Substitutions in a nanobody against a Flavobacterium VCBS repeat protein

The target is a VCBS repeat-containing protein from Flavobacterium, possibly a single domain of it.

Target sequence: MIEKETDLNYSKVVKSFFKDNSDLEVIIKGNIDNLKESYIEVKTKTNSKKYFEEIPAQGTDGFYIADFNGDGKKDFKIVCYYMGSGLASLNVRVIYFFQKDDKKFTKISFDDKIGKNITERDLNADGNFEIITMTLQNHKNHNYWLFNLYNFVNENLVCVNNLMNYPIMVQYLFEENYKVTKKLTMKEMKKYELKRPKEFLIDN

Starting nanobody, numbered sequentially along the chain: EVQLVESGGGLVQAGESLRLSCAASGSTTDINYMGWYRQPPGKQREGVAAILESGLAIYAESVKGRFAISKANAKNTVYLQMNSLRPEDTAVYYCKVLKEFAEYWGQGTQVTVSS

Predicted starting complex, target first:
Amino acid sequence: MIEKETDLNYSKVVKSFFKDNSDLEVIIKGNIDNLKESYIEVKTKTNSKKYFEEIPAQGTDGFYIADFNGDGKKDFKIVCYYMGSGLASLNVRVIYFFQKDDKKFTKISFDDKIGKNITERDLNADGNFEIITMTLQNHKNHNYWLFNLYNFVNENLVCVNNLMNYPIMVQYLFEENYKVTKKLTMKEMKKYELKRPKEFLIDN
Amino acid sequence: EVQLVESGGGLVQAGESLRLSCAASGSTTDINYMGWYRQPPGKQREGVAAILESGLAIYAESVKGRFAISKANAKNTVYLQMNSLRPEDTAVYYCKVLKEFAEYWGQGTQVTVSS
């Protein structure tokens, strides 16, 4: 069956999302003709805000709730998928909403390649989950999957690669680039550290 | 390890249809999505369609409305129904699976569309 237009108007109500047991409503409005007019509207009992986000009309999948930064408040994550061009062309827009005071949120979003398998992990057991990103990186005419780590701290995303000897690069073999290269040294990989994920946006 | 076998390619006339299959075998638990990519003659490989574990289908703009991706979960098999084929759809079509952080590719199946 061919989907026609289903993801242009996605709405979700999460019962008892906030500490006072009030509800969260999240509305995703895609715009198939102009992605720059797409937005996510976050509604609570007392406020409503529209957050700009380029959302492909048929790419939204995944709505996840957790305390991603370990501050005792529920947060949520939206993952949007879209078909790109080029070598490794399934793309992901990852969108976090970190709850702050007064039922307001900091929105963090970025481009990635992991998709559903994006796993926040508590690698150092501190209760603030590390966000793992995966992007395609060229190095000396060979392609690599490049991994970086981040935490959400003080209403911002902070690179925490040093906690676990990131960035890590794993060679991606594809046709003209079949040749297995020598394992990169930590010094070589460090040159590809990203202080911010690709196409990073933040909205308070 | 995942092994992928594509089938269903061939030579057809413009306006006709083909259905491609890709069967995944081996360690097939935790597959995140399956998809189709194609490489036209003399061009870079490009995405065509993908289907997520949730069943959400994603298409390149050039095939939207003409191609349909579906899956048979019990068989770890993905299908690509290609309708209203055009000469520019001529390419080697590759199946891809994303499992954990690894991508697996089939060897490809040729689709040739003549006018």

However plausible they look, all structures and binding effects here are computed, not measured.

1. Problem: The starting nanobody is the first reference, and its A50, in CDR2, packs against target L90. What does A50->P do? Solution: It brings a predicted loss, and the mutant has no reliable docked structure. Proline lacks a backbone NH and restricts the chain, so it may distort the strand that positions CDR2.

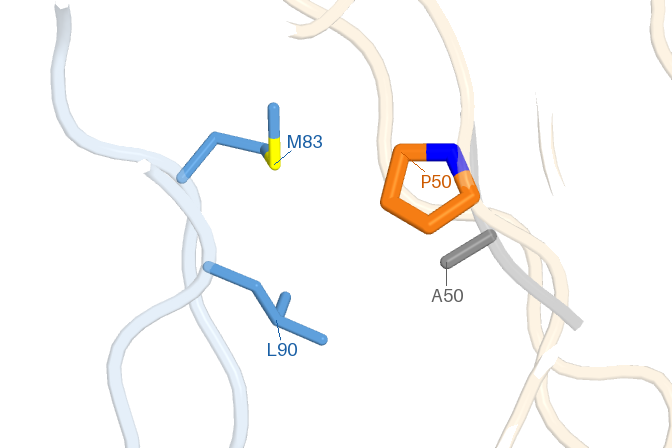
A50->P near target M83 and L90, with the old side chain in gray, the new one in orange and target residues in blue. The close-ups each come from a single predicted structure, whose polar contacts are dashed; some don't hold up in repeat predictions, and the text doesn't count them.

2. Problem: In CDR2, E53 forms a salt bridge with target K116, while L56 rests on target D61. How does E53->Q + L56->R fare? Solution: The prediction is a loss, with the binding mode left uncertain. Glutamine gives up the charge that pairs with K116, and arginine replaces a compact hydrophobic side chain with a long, charged one. Either could be responsible.

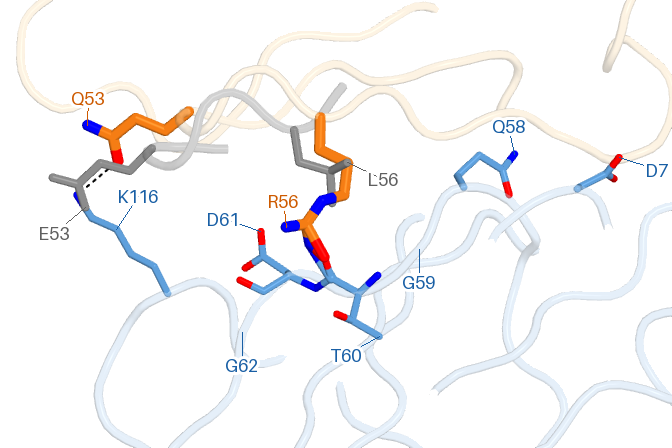
E53->Q + L56->R, with target residues including G59, D61 and K116.

3. Problem: S54, in the CDR2 turn, hydrogen-bonds to target D61. What follows from S54->P? Solution: A predicted loss follows, and the complex cannot be modelled with confidence. Proline has neither a hydroxyl nor a backbone NH to offer a carboxylate, so the likely cost is that hydrogen bond, perhaps along with the shape of the turn.

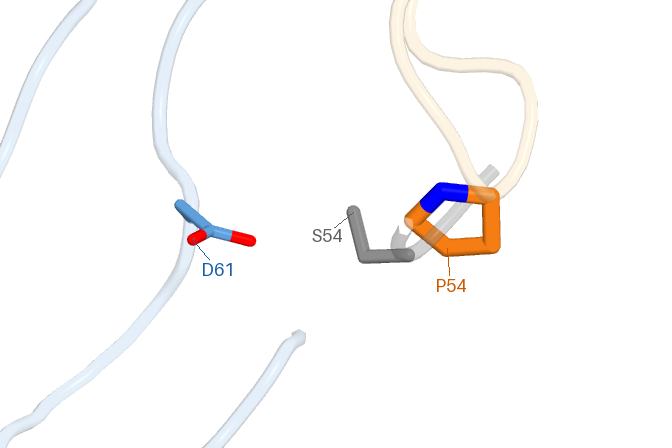
S54->P beside target D61.

4. Problem: E103, in CDR3, both hydrogen-bonds to target Y172 and packs against it. What happens with E103->D? Solution: This is a predicted gain, and the mutant becomes the reference. D103 keeps both interactions, and the nanobody's framework Y37 now packs on target L87. The shorter side chain may hold the same partner with less flexibility while letting the neighboring surface settle closer.

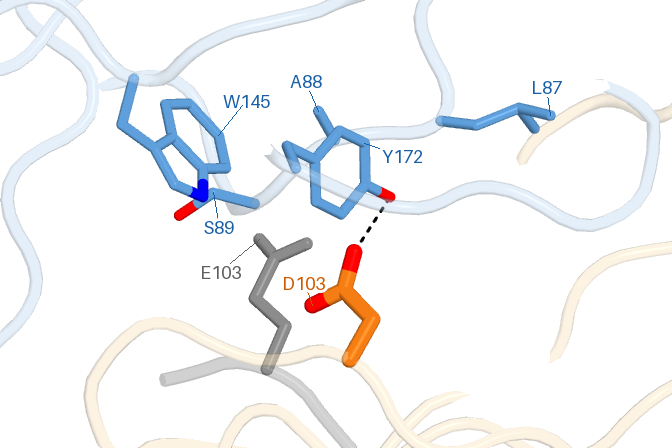
E103->D, with target residues including L87, W145 and Y172.

5. Problem: In CDR2, L52 lies against target D61, Y81 and L90, whereas A57 only grazes target Q58. What is the effect of L52->F + A57->M? Solution: The pair produces a large predicted loss and no dependable placement on the target. Both side chains grow. Crowding at the well-surrounded position 52 is a reasonable suspect, but methionine's share is unknown.

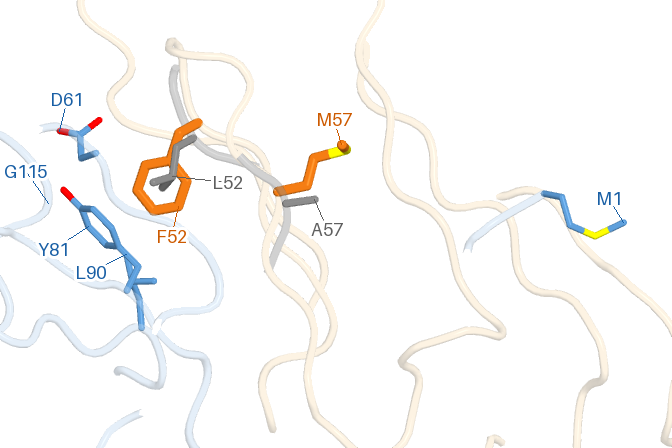
L52->F + A57->M, with target residues including D61, Y81 and L90.

6. Problem: The nanobody's L56 packs on target D61. How does L56->N compare? Solution: The predicted loss is large, and the docking becomes uncertain. Asparagine is close to leucine in size but polar. Although the neighbor is an aspartate, this position probably works by laying a nonpolar surface against the target, which an amide does poorly.

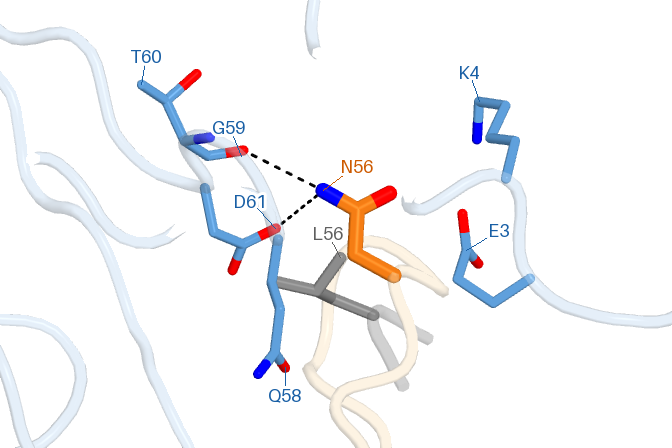
L56->N near target Q58, G59, T60 and D61.

7. Problem: In CDR3, F101 packs on target M134 and F147 and makes a backbone hydrogen bond to target W145. D103 hydrogen-bonds to target Y172. What comes of F101->V + D103->L? Solution: A large loss is predicted, with no trustworthy model of the complex. Valine may be too short to reach the hydrophobic patch, and leucine's side chain cannot hydrogen-bond to the tyrosine. The two effects cannot be separated here.

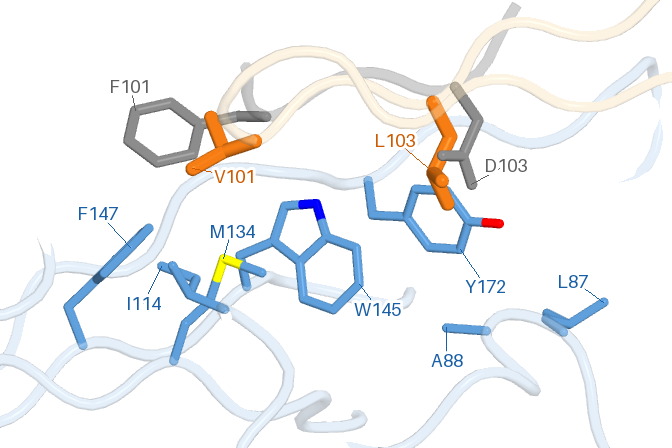
F101->V + D103->L, with target residues including M134, W145, F147 and Y172.

8. Problem: The reference still has L52 against target D61, Y81 and L90. What does L52->A do? Solution: On its own it causes a large predicted loss, and no clear binding mode emerges. A methyl group presumably leaves a gap where leucine spans these residues, which marks position 52 as an important packing site.

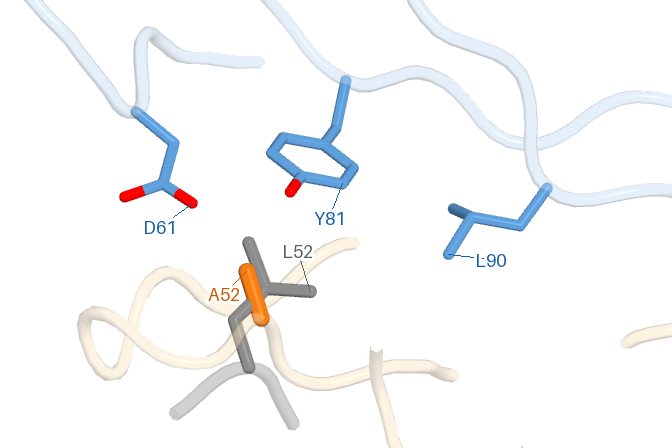
L52->A among target D61, Y81 and L90.

9. Problem: I58, in CDR2, packs along target Y81, Y82 and M83, and D103 pairs with target Y172. How does I58->V + D103->E fare? Solution: The result is a predicted loss. V58 and E103 keep the same partners, so the contacts do not explain it. Because D103->E undoes the favorable substitution of mutant 4, it is the likelier cause, though valine is not cleared.

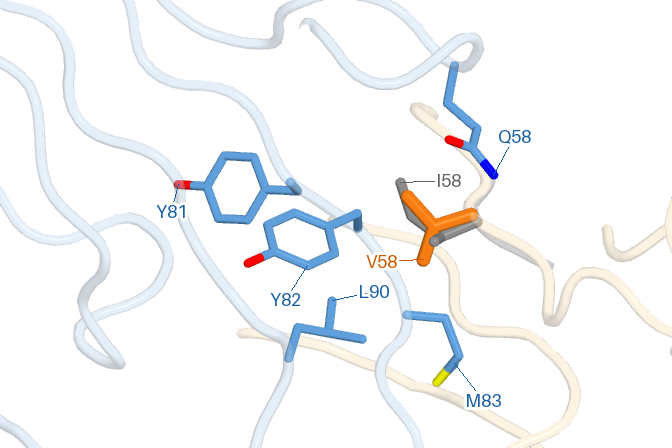
I58->V, with target Q58, Y81, Y82, M83 and L90.

10. Problem: Y33, in CDR1, packs on target S89 and L90, and the nanobody's A57 sits at the fringe of the interface by target Q58. What about Y33->T + A57->K? Solution: This mutant shows a predicted loss and cannot be placed reliably. Threonine probably covers less of the target loop than an aromatic ring does, although the added lysine could also contribute.

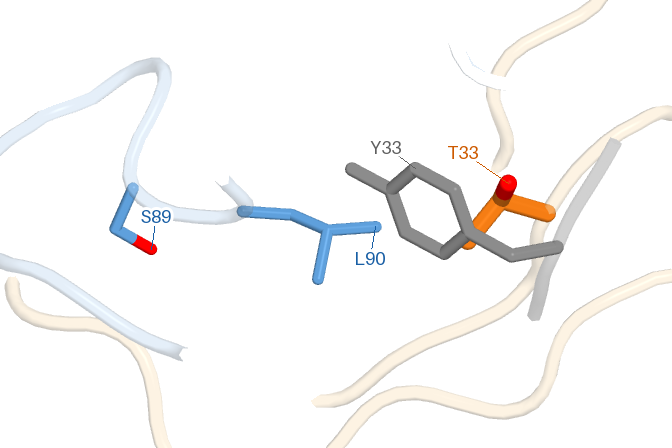
Y33->T beside target S89 and L90.

11. Problem: The nanobody's I58 lies along target Y81, Y82 and M83, while L98, in CDR3, only brushes target S89. What does I58->V + L98->F give? Solution: It gives a predicted gain, and both substitutions enter the reference. V58 keeps isoleucine's partners and adds target Q58 and L90, while F98 packs on target W145. An aromatic ring against tryptophan is an appealing explanation, especially as valine also appears in the losing mutant 9, but neither substitution is isolated.

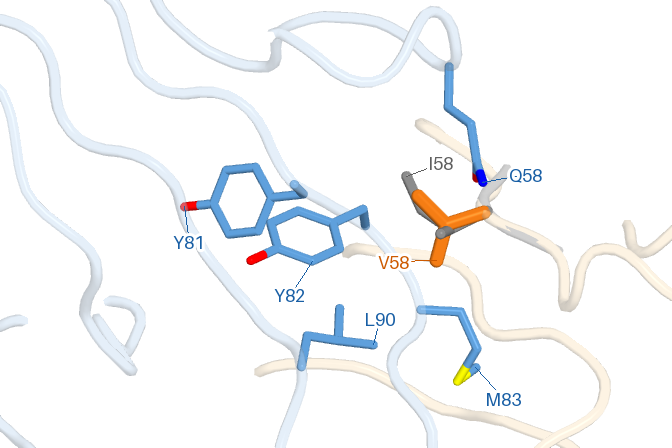
I58->V near target Q58, Y81, Y82, M83 and L90.

12. Problem: In the reference, L52 touches target Y81 and L90, and V58 touches target Q58, Y81, Y82, M83 and L90. What happens with L52->Y + V58->L? Solution: A predicted loss results. Y52 retains only Y81, and L58 gives up Q58 and L90. Larger side chains thus reach less of the target, perhaps because they hold CDR2 away from it. Together with mutants 5 and 8, this suggests that leucine is about the size position 52 accommodates.

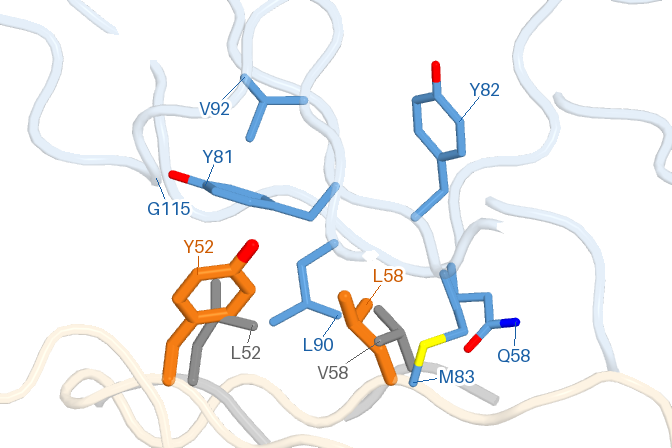
L52->Y + V58->L, with target residues including Q58, Y81, M83 and L90.

13. Problem: The nanobody's Y33 rests on target S89 and L90. Its F101 packs on target I118, M134, W145 and F147, with a backbone hydrogen bond to W145. How does Y33->F + F101->L compare? Solution: The pair earns a predicted gain and is carried forward as the reference. F33 adds target I114, and L101 trades I118 for target V170 while keeping the other interactions. Dropping the hydroxyl may suit the nonpolar surroundings of position 33, and leucine may fit its patch well while reaching farther than valine could. The credit cannot be divided.

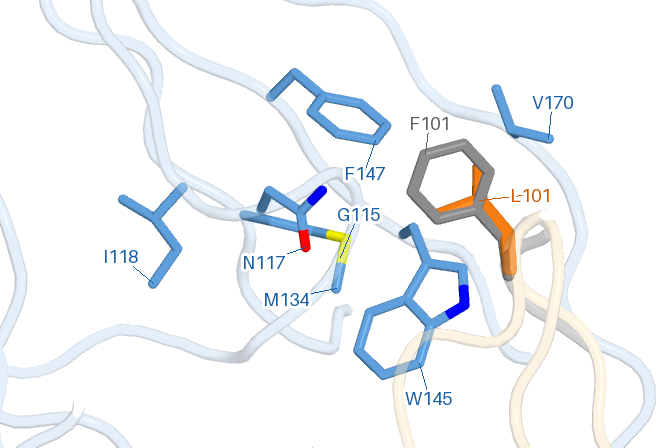
F101->L, with target residues including I118, M134, W145, F147 and V170.

14. Problem: F33 now packs on target S89, L90 and I114, and F98 on target S89 and W145. What is the effect of F33->Y + F98->M? Solution: The computed outcome is a loss. Both new residues keep the same partners, so the contacts offer no explanation. The restored hydroxyl may be costly to bury, or flexible methionine may match tryptophan less well than a flat ring does.

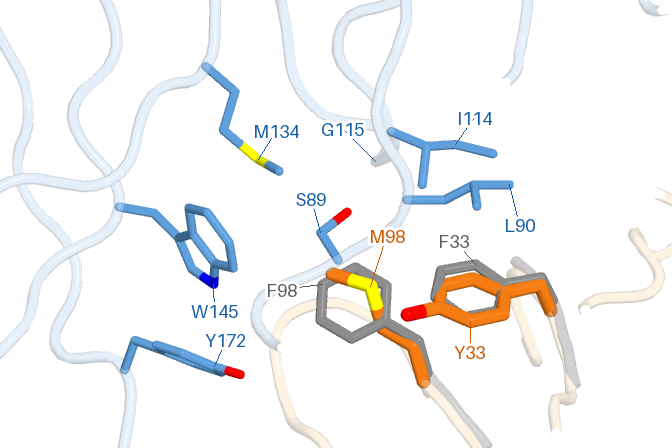
F33->Y + F98->M, with target residues including S89, L90, I114 and W145.

15. Problem: The nanobody's L56 lies against target G59, D61 and Y81, and its F98 against target S89 and W145. What follows from L56->I + F98->D? Solution: Here the predicted loss is large. I56 keeps only D61, D98 leaves W145 and scarcely reaches S89, and the nanobody's L101 comes off target M134. A carboxylate is probably a poor replacement in this hydrophobic cluster, and isoleucine's branching near the backbone may add to the damage.

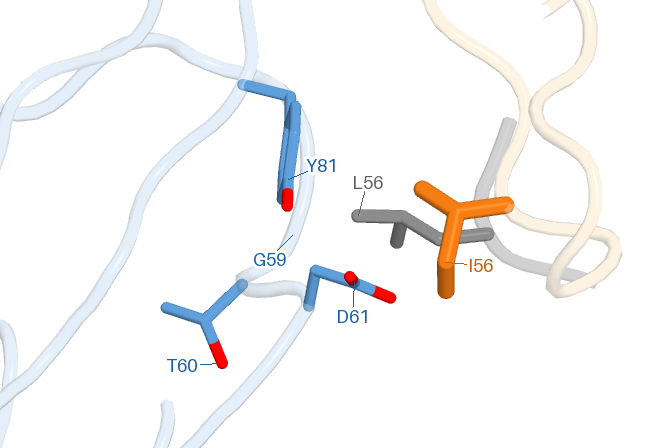
L56->I beside target G59, T60, D61 and Y81.

16. Problem: K96, in CDR3, hydrogen-bonds to the backbone of target L87, and nearby F98 packs on target S89 and W145. What does K96->R + F98->W do? Solution: It leads to a predicted loss. R96 keeps the hydrogen bond, while W98 adds packing on target Y172 and a hydrogen bond to the backbone of target I114. The nanobody's N32 also gains I114, but its V58 loses target M83. The extra bulk may shift the nanobody at CDR2's expense, so added contacts need not mean a better fit.

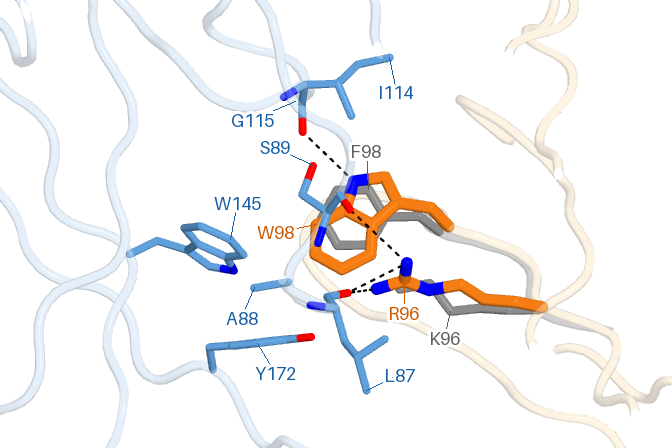
K96->R + F98->W, with target residues including L87, S89, I114, W145 and Y172.

17. Problem: N32, in CDR1, makes only glancing contact with target G115 and K116. How does N32->D fare? Solution: The prediction is essentially unchanged, so the reference keeps N32. D32 skims target I114, G115 and K116 without forming a salt bridge. It is probably too peripheral for the nearby lysine to reward its charge.

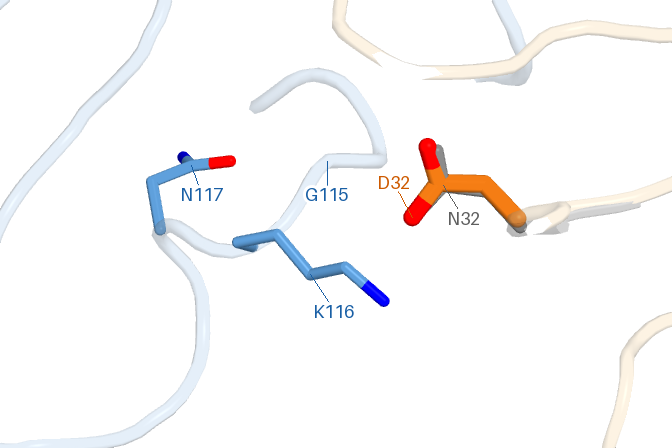
N32->D near target G115, K116 and N117.

The best design overall is mutant 13, which carries Y33->F + I58->V + L98->F + F101->L + E103->D. It shows a large predicted gain over the starting nanobody, and its interface is modelled with confidence.

Its sequence is: EVQLVESGGGLVQAGESLRLSCAASGSTTDINFMGWYRQPPGKQREGVAAILESGLAVYAESVKGRFAISKANAKNTVYLQMNSLRPEDTAVYYCKVFKELADYWGQGTQVTVSS

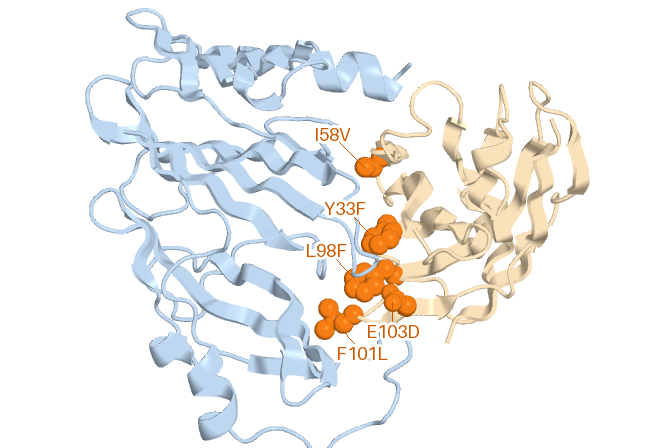
The whole final complex, with the target in pale blue, the nanobody in pale orange and the side chains that differ from the start as orange spheres.

The predictions favor a binder with closely fitted hydrophobic side chains and a few well-placed hydrogen bonds. In CDR2, they favor leucine at 52 and 56 against target D61 and Y81, serine at 54 to hydrogen-bond to D61, and alanine at 50 against target L90. Valine at 58 suits the target stretch from Y81 to M83, though its advantage over isoleucine is not established.

In CDR1 and CDR3, the favored residues are phenylalanine at 33 over target S89, L90 and I114, phenylalanine at 98 against target W145, and leucine at 101 among target M134, W145, F147 and V170. These choices all rest on paired substitutions. The one isolated gain is aspartate in place of glutamate at 103, facing target Y172. The nanobody's K96 hydrogen-bonds to the backbone of target L87, and its framework Y37 and R45, neither of them varied, pack on that same leucine.

The clearest things to avoid, by these predictions, are proline at 50 or 54, alanine at 52 and asparagine at 56. Paired substitutions also argue against aromatic rings at 52, small residues at 33 or 101, and charge or extra bulk at 98.